Tuning a minibinder against small ribosomal subunit protein uS19c

The starting design is an 87-residue minibinder that lays two helices against its target, small ribosomal subunit protein uS19c.

Starting design: HHHLSEEEKEELEEEIRELREELKIFQKMREMLKIKLKKVKERLKKASKGKKKYYKEQIKFFKEGIKNTTEEIKEIKEDLKEALALQ

Target: MSRSLKKGPFIAAHLLKKINALDKNKKSDEVVVKTWSRSSTILPSMVGHVIGVYNGKQHVPVYVSEQMVGNKLGEFSPTRNFRSHVKSDKKSRR

The predicted pose of the binder on its target:
């Protein structure tokens, strides 16, 4: 029994409400939604929006494309202070 | 020059596929951020004095995003170049 399957994809409800409100008011092209919710799952309704995603220092704009659906927002706002570029070989588990 | 196991070949091919997908995602992101930046600049030209500060802050936000995305693209391209050289 997988615990992750019982929880389903995490989506910050406040983020989703803001996105839907922008679509309804036809302001999605003009207004950027900022969020700290790096763990929110990207939904199809978010495609075409620019979301300001916090990276530990500042919000960075992330344009959501169809290829991103199902991934987490934080995957597209890398943390520069994390030194991921210097340790890119850490993926080999050594 | 070197013999990769079948497993190592499969891992390398998956890495290359992931890098190409990541590159496409960030390239599209940069292009769309540039489009949004241009739109915000046009809005600033037509903005009332009460809205100018808001649009100037958005311009700074999009410019920094384009800079960060450009750096990310460069890093992905270097990783891709190295992975392709190992084939």
């Amino acid at each position: 029994m997988s615990r992750s399957l019982k929880k389903g994809p995490f989506i910050a409800a406040h983020l989703l409400k803001k996105i839907n409100a922008l679509d309804k008011n036809k302001k999605s092209d003009e207004v950027v939604v900022k969020t700290w919710s790096r763990s929110s799952t990207i939904l199809p309704s978010m495609v075409g929006h620019v979301i300001g995603v916090y990276n530990g220092k500042q919000h960075v704009p992330v344009y959501v494309s169809e290829q991103m659906v199902g991934n987490k927002l934080g995957e597209f706002s890398p943390t520069r202070n994390f030194r991921s570029h210097v340790k890119s070989d850490k993926k080999s588990r050594r | 020059h070197h013999h990769l196991s079948e497993e190592e070949k499969e891992e390398l091919e998956e890495e290359i596929r992931e890098l190409r997908e990541e590159l496409k995602i960030f390239q599209k992101m940069r292009e769309m951020l540039k489009i949004k930046l241009k739109k915000v600049k046009e809005r600033l030209k037509k903005a009332s004095k009460g809205k100018k500060k808001y649009y100037k802050e958005q311009i700074k936000f999009f410019k920094e995003g384009i800079k960060n995305t450009t750096e990310e693209i460069k890093e992905i391209k270097e990783d891709l170049k190295e992975a392709l050289a190992l084939q």

On binder helix 1, I25 and F26 meet target F76, while M29, M32 and L33 cover a strand surface formed by target V50, P61, V62 and Y63. Binder K36, K39 and R43 form salt bridges with target D29. Helix 2 sets F61 and F62 on the strands and hydrogen-bonds to target E30 through Y55 and Q58.

Binding was never measured, so every structure and outcome here is a model's prediction. Each step makes one or more replacements in the incumbent, the best binder so far.

1. Q: What does E64F, on helix 2, do? A: The model finds the design more likely to bind, and it becomes the incumbent. The glutamate only grazes target Q58, whereas phenylalanine rests against target Q58, V60 and P61. Binder F61 also gains target G52, though binder F62 loses target P61. A nonpolar ring probably suits this largely greasy patch better than a charge does.

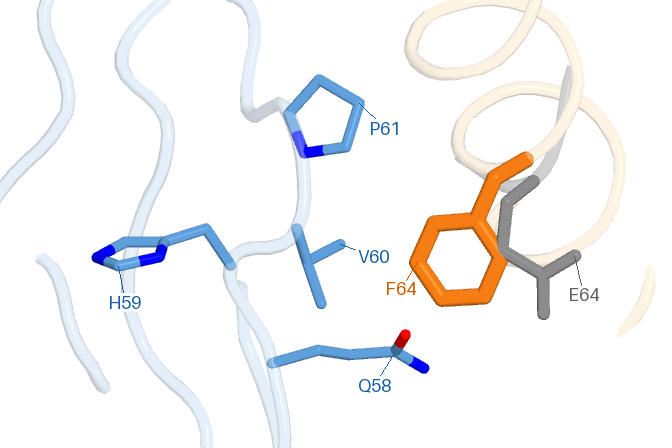
E64F beside target Q58, H59, V60 and P61, with the old side chain gray, the new one orange and target residues blue. Only one of the repeated predictions is pictured each time, with dashes for its possible hydrogen bonds; the text goes by what most predictions agree on, which may be fewer bonds.

2. Q: How does D79L, farther along helix 2, fare? A: The predicted chance of binding is about the same, so the incumbent stays. Neither aspartate nor leucine keeps steady contact with the target here, which may be why removing the charge matters little.

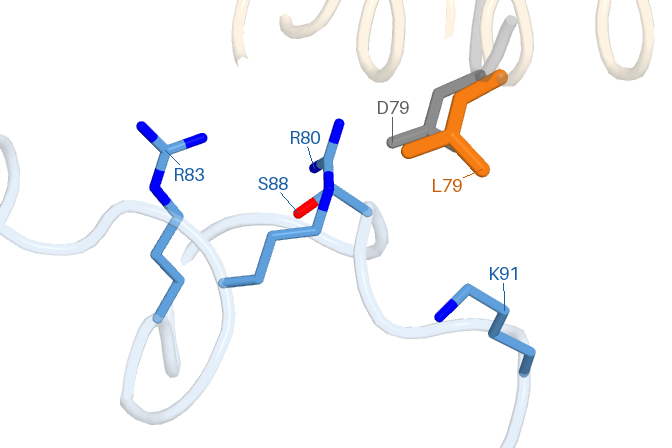
D79L with target R80, R83, S88 and K91.

3. Q: What follows from L33M+Q58S+F64Y, spanning both helices? A: Binding becomes far less likely by the model, and the set is dropped. In the incumbent, L33 touches target V50, Q58 skims target E30 and V32, and F64 covers its strand patch. The variant cannot be placed reliably, so contacts cannot say which replacement is responsible.

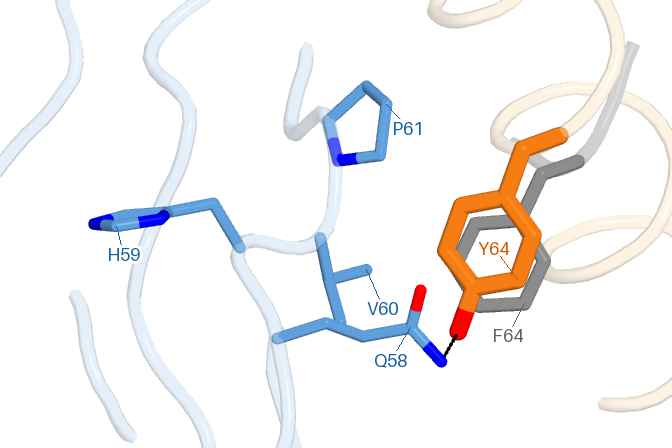
F64Y with target Q58, H59, V60 and P61.

4. Q: And L33D alone, on helix 1? A: This variant is far less likely to bind, by the model, and leucine stays. No trustworthy arrangement of the two chains emerges. Since leucine lies against target V50, the likely problem is a short, charged side chain where a nonpolar one fits: shielding a carboxylate from water is costly.

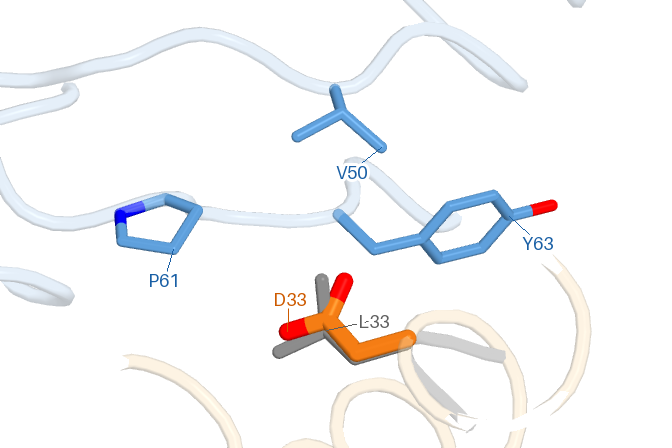
L33D overlaid on the earlier design's pose, with target V50, P61 and Y63.

5. Q: What happens when Y54F removes a hydroxyl from helix 2? A: The model sees about equal odds of binding, and the incumbent stands. Either ring only brushes target E30, suggesting that the hydroxyl does little in this pose. Binder F64 loses target P61 without evident cost.

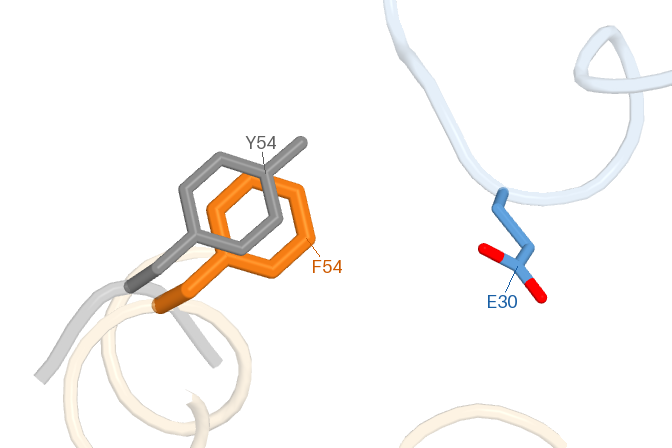
Y54F beside target E30.

6. Q: Where does M32I+F61M+F64T lead? A: To a design the model considers far less likely to bind, which is discarded. Incumbent M32 leans on target Y63, while F61 and F64 together span target Q58 through P61. Losing both rings is a plausible cause, but the variant's placement is uncertain and the three effects cannot be separated.

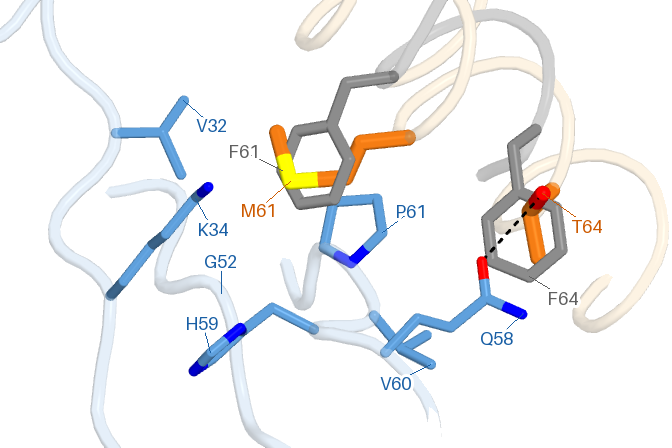
F61M+F64T with target V32, K34, G52, H59, V60 and P61.

7. Q: What comes of E14Y+E21N+N68M? A: Binding is predicted to be about as likely as before, so none is kept. Binder Y14 just reaches target R94, and N21 grazes target Q67 as the glutamate does. Binder position 68 trades contact with target V60 for a faint touch on target R80. None of the new side chains gains a firm partner.

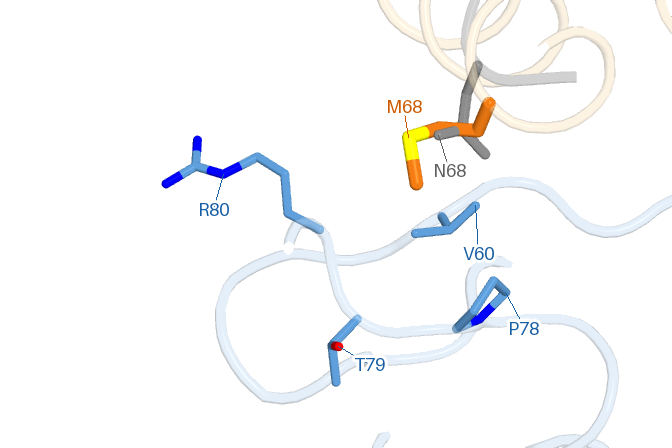
N68M with target V60, P78, T79 and R80.

8. Q: How does helix 1 take K36R+K39R+V40Y? A: By the model, the result is more likely to bind, and all three carry forward. Binder R36 exchanges the lysine's salt bridge for hydrogen bonds to the backbone of target S28 and D29, while binder R39 retains its bridge to target D29. Binder Y40, unlike valine, reaches target E30 and bonds to its backbone. The pose shifts. Larger side chains that donate hydrogen bonds seem to suit this loop, though the credit belongs to the set.

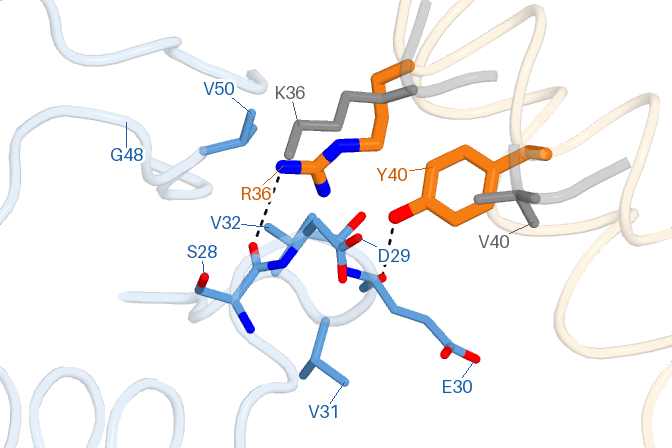
K36R+V40Y with target S28, D29, E30 and V50.

9. Q: What is the effect of R43K+Y54H+Y55D? A: The modelled likelihood of binding falls, and the incumbent remains. Binder R43 had bridged to target D29, and in the shifted pose both tyrosines had hydrogen-bonded to target E30. None of their successors holds a contact. Shorter reach may explain this, and the acidic loop may also repel the new aspartate.

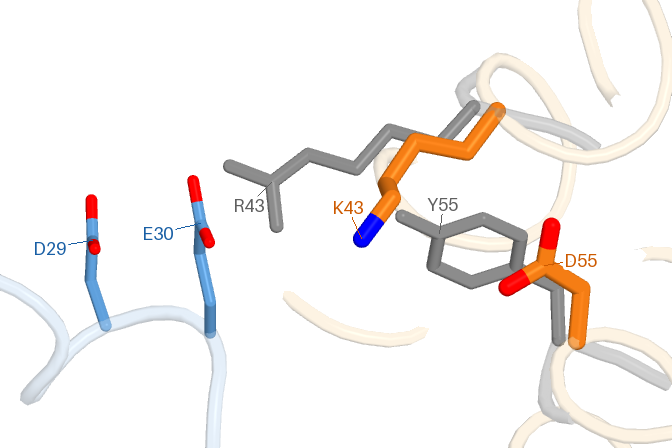
R43K+Y55D beside target D29 and E30.

10. Q: What about F26H+Y40H+F64I? A: The model rates it less likely to bind, so it is set aside. Binder position 26 loses target F76, position 40 still touches target E30 but gives up the backbone bond, and position 64 retains only a glancing contact with target Q58. The binder shifts and gains contacts elsewhere, apparently without making up for these losses.

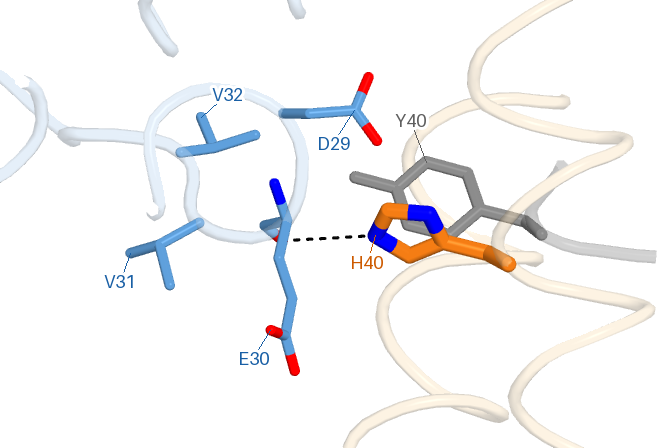
Y40H with target D29, E30, V31 and V32.

11. Q: What does F61V do by itself on helix 2? A: It makes binding far less likely in the model, so F61 stays. The ring spans target K34, H59, V60 and P61, but valine reaches only the proline, and the pose moves. Both side chains are nonpolar, so size and shape appear to be what count.

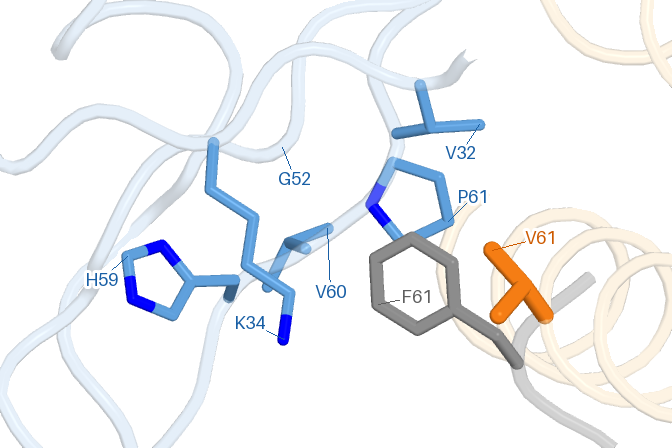
F61V with target V32, K34, G52, H59, V60 and P61.

12. Q: How does R36H, on helix 1, compare? A: It is less likely to bind, by the model, and arginine is retained. Histidine still meets target V50 but makes neither backbone bond to target S28 and D29, probably for lack of reach. As the pose shifts, binder R39 and Y55 also lose their links to that loop.

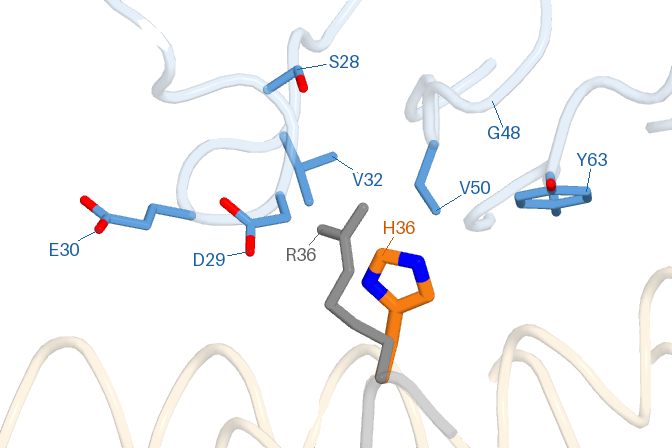
R36H with target S28, D29, E30 and V50.

13. Q: What results from F26L, also on helix 1? A: The predicted chance of binding drops steeply, and the replacement is rejected. Phenylalanine lies against target F76, whereas leucine finds no lasting partner. Binder R36 and Y55 also lose bonds to target D29 and E30. As histidine lost the same contact in step 10, a large aromatic ring seems the best fit.

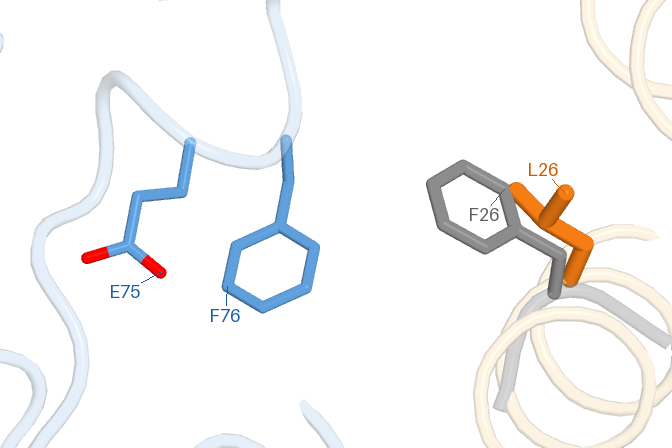
F26L beside target E75 and F76.

14. Q: How does E15V+I25M+F62V turn out? A: Far less likely to bind, says the model, so the incumbent holds. Binder M25 keeps isoleucine's partners, target Q67, M68 and F76, and position 15 loses only a slight touch on target R94. Binder position 62, however, lets go of target V32 and V50. That makes F62V the natural suspect, although no step tests it alone.

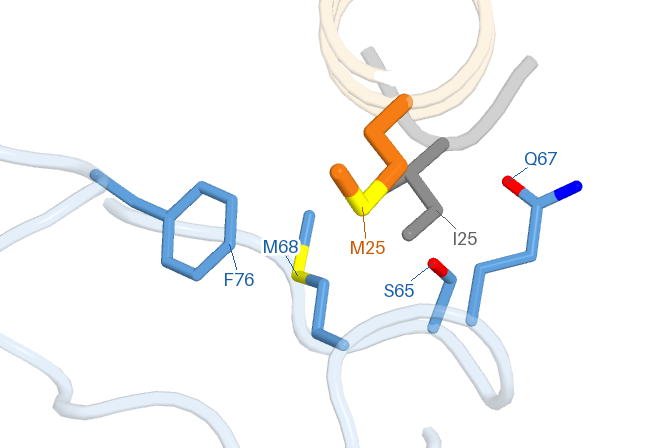
I25M with target S65, Q67, M68 and F76.

15. Q: What happens with Y54A on helix 2? A: The model makes binding less likely, and tyrosine stays. Alanine cannot supply the tyrosine's hydrogen bond to the backbone of target E30, and neighbouring bonds rearrange. Y54F was neutral, but it kept the ring and came before this bond appeared, so the cost could reflect the ring, the hydroxyl or both.

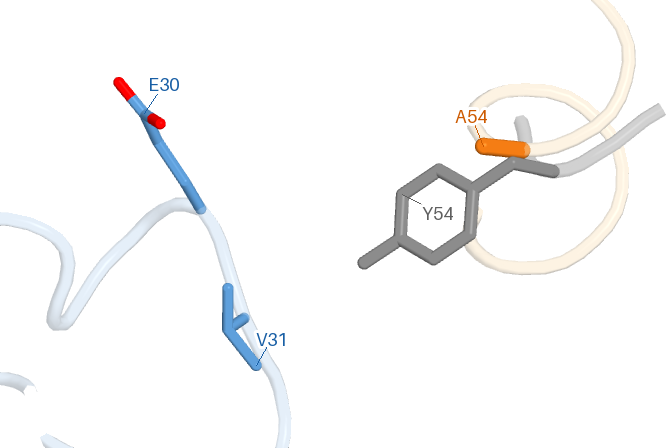
Y54A beside target E30 and V31.

16. Q: What does E21Y+Q58Y+F61V give? A: A design predicted to be far less likely to bind, which goes no further. Incumbent E21 and Q58 only skim target Q67 and V32, respectively, and the variant has no dependable placement. F61V was very damaging alone and could account for the result; the added tyrosines do not rescue it.

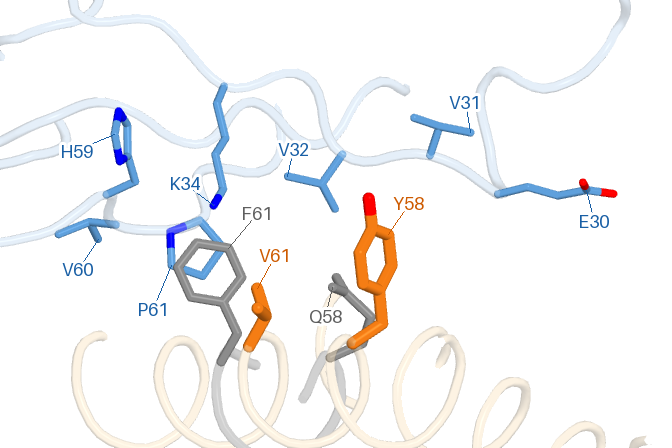
Q58Y+F61V with target E30, V32, K34, H59, V60 and P61.

17. Q: What if E21R reverses a charge on helix 1? A: Binding becomes more likely by the model, giving a new incumbent. Where glutamate hardly reaches target Q67, arginine hydrogen-bonds to that residue's backbone and to target N71. Length combined with hydrogen-bond donors probably explains the gain, since the shorter asparagine of step 7 made neither bond.

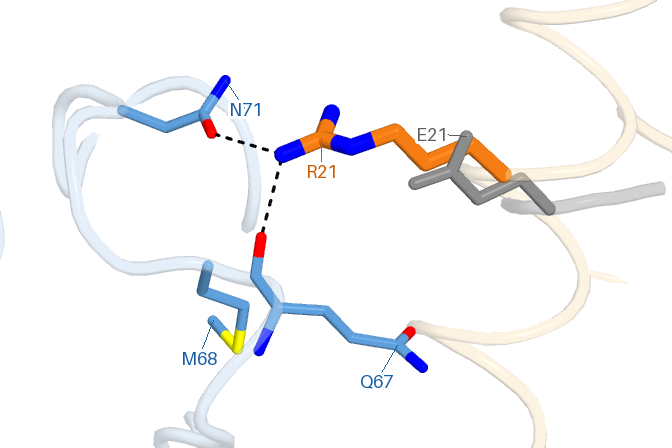
E21R with target Q67, M68 and N71.

18. Q: How does E14R+E22M+F26Y fare on the same helix? A: The model judges it more likely to bind, and all three are adopted. Binder M22 settles against target F76, which the glutamate did not engage, and binder Y26 preserves the ring contact there. Position 14 stays free of the target. Elsewhere, binder F64 regains target P61 and binder E72 loses target P78. Fuller nonpolar cover of target F76 is a reasonable explanation, but no replacement is isolated.

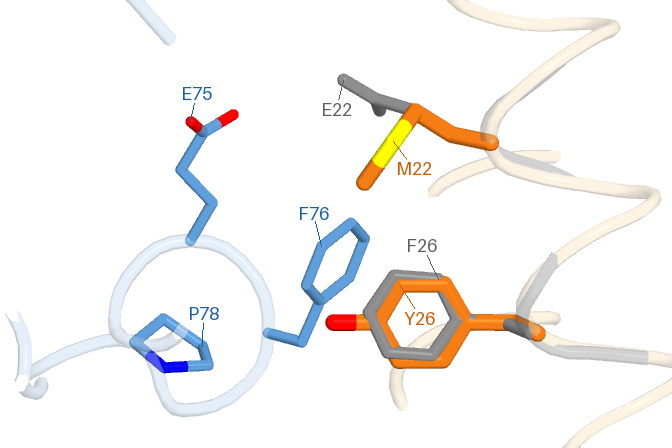
E22M+F26Y with target E75, F76 and P78, the old binder overlaid on the new pose.

19. Q: What do K9R+K24R+I59V change? A: The modelled likelihood of binding is essentially level, and the incumbent is kept. Binder positions 9 and 59 have no stable target contact before or after, and position 24 only grazes target Q67 either way. These conservative swaps appear tolerated, although binder Y55 loses its bond to target E30.

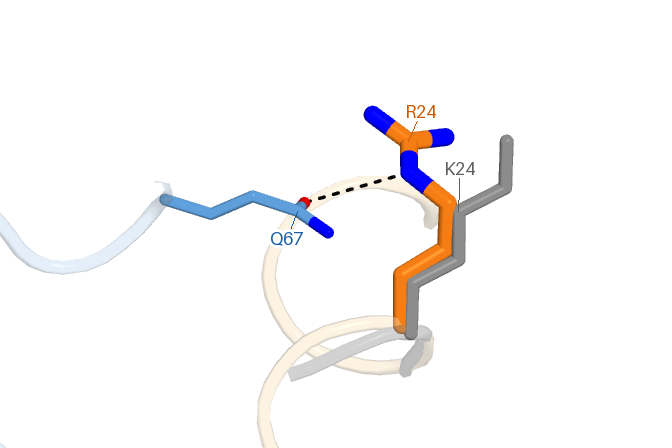
K24R beside target Q67, the old binder overlaid on the new pose.

The best design overall comes from step 18 and carries E14R+E21R+E22M+F26Y+K36R+K39R+V40Y+E64F. By the model, it is far more likely to bind than the start, and its interface is predicted with confidence.

Final design: HHHLSEEEKEELEREIRELRRMLKIYQKMREMLKIRLKRYKERLKKASKGKKKYYKEQIKFFKFGIKNTTEEIKEIKEDLKEALALQ

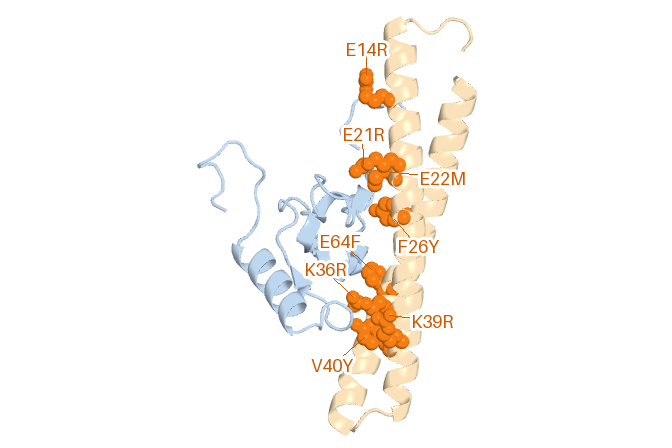
The final complex, with the target pale blue, the binder pale orange and side chains that differ from the start as orange spheres.

What does this target want from a binder? On its strands, the predictions favor broad nonpolar cover: phenylalanines at binder positions 61 and 64, probably another at 62, and leucine at 33, with M29 and M32 lying on target Y63. Around target F76, they favor phenylalanine or tyrosine at binder position 26, accompanied by nonpolar M22 and I25.

At the polar edges, the predictions favor long side chains that donate hydrogen bonds, often to the backbone. Binder R21 serves target Q67 and N71, while binder R36, Y40, R43 and Y55 engage the target loop from S28 to E30, with a ring worth keeping at binder position 54. Binder D79 and E82 end up in salt bridges with basic residues near the target's C-terminus, though no step establishes their value.

The predictions argue against shrinking the rings at binder positions 26, 54 and 61, putting an acid at 33, or shortening the side chains that reach the acidic loop.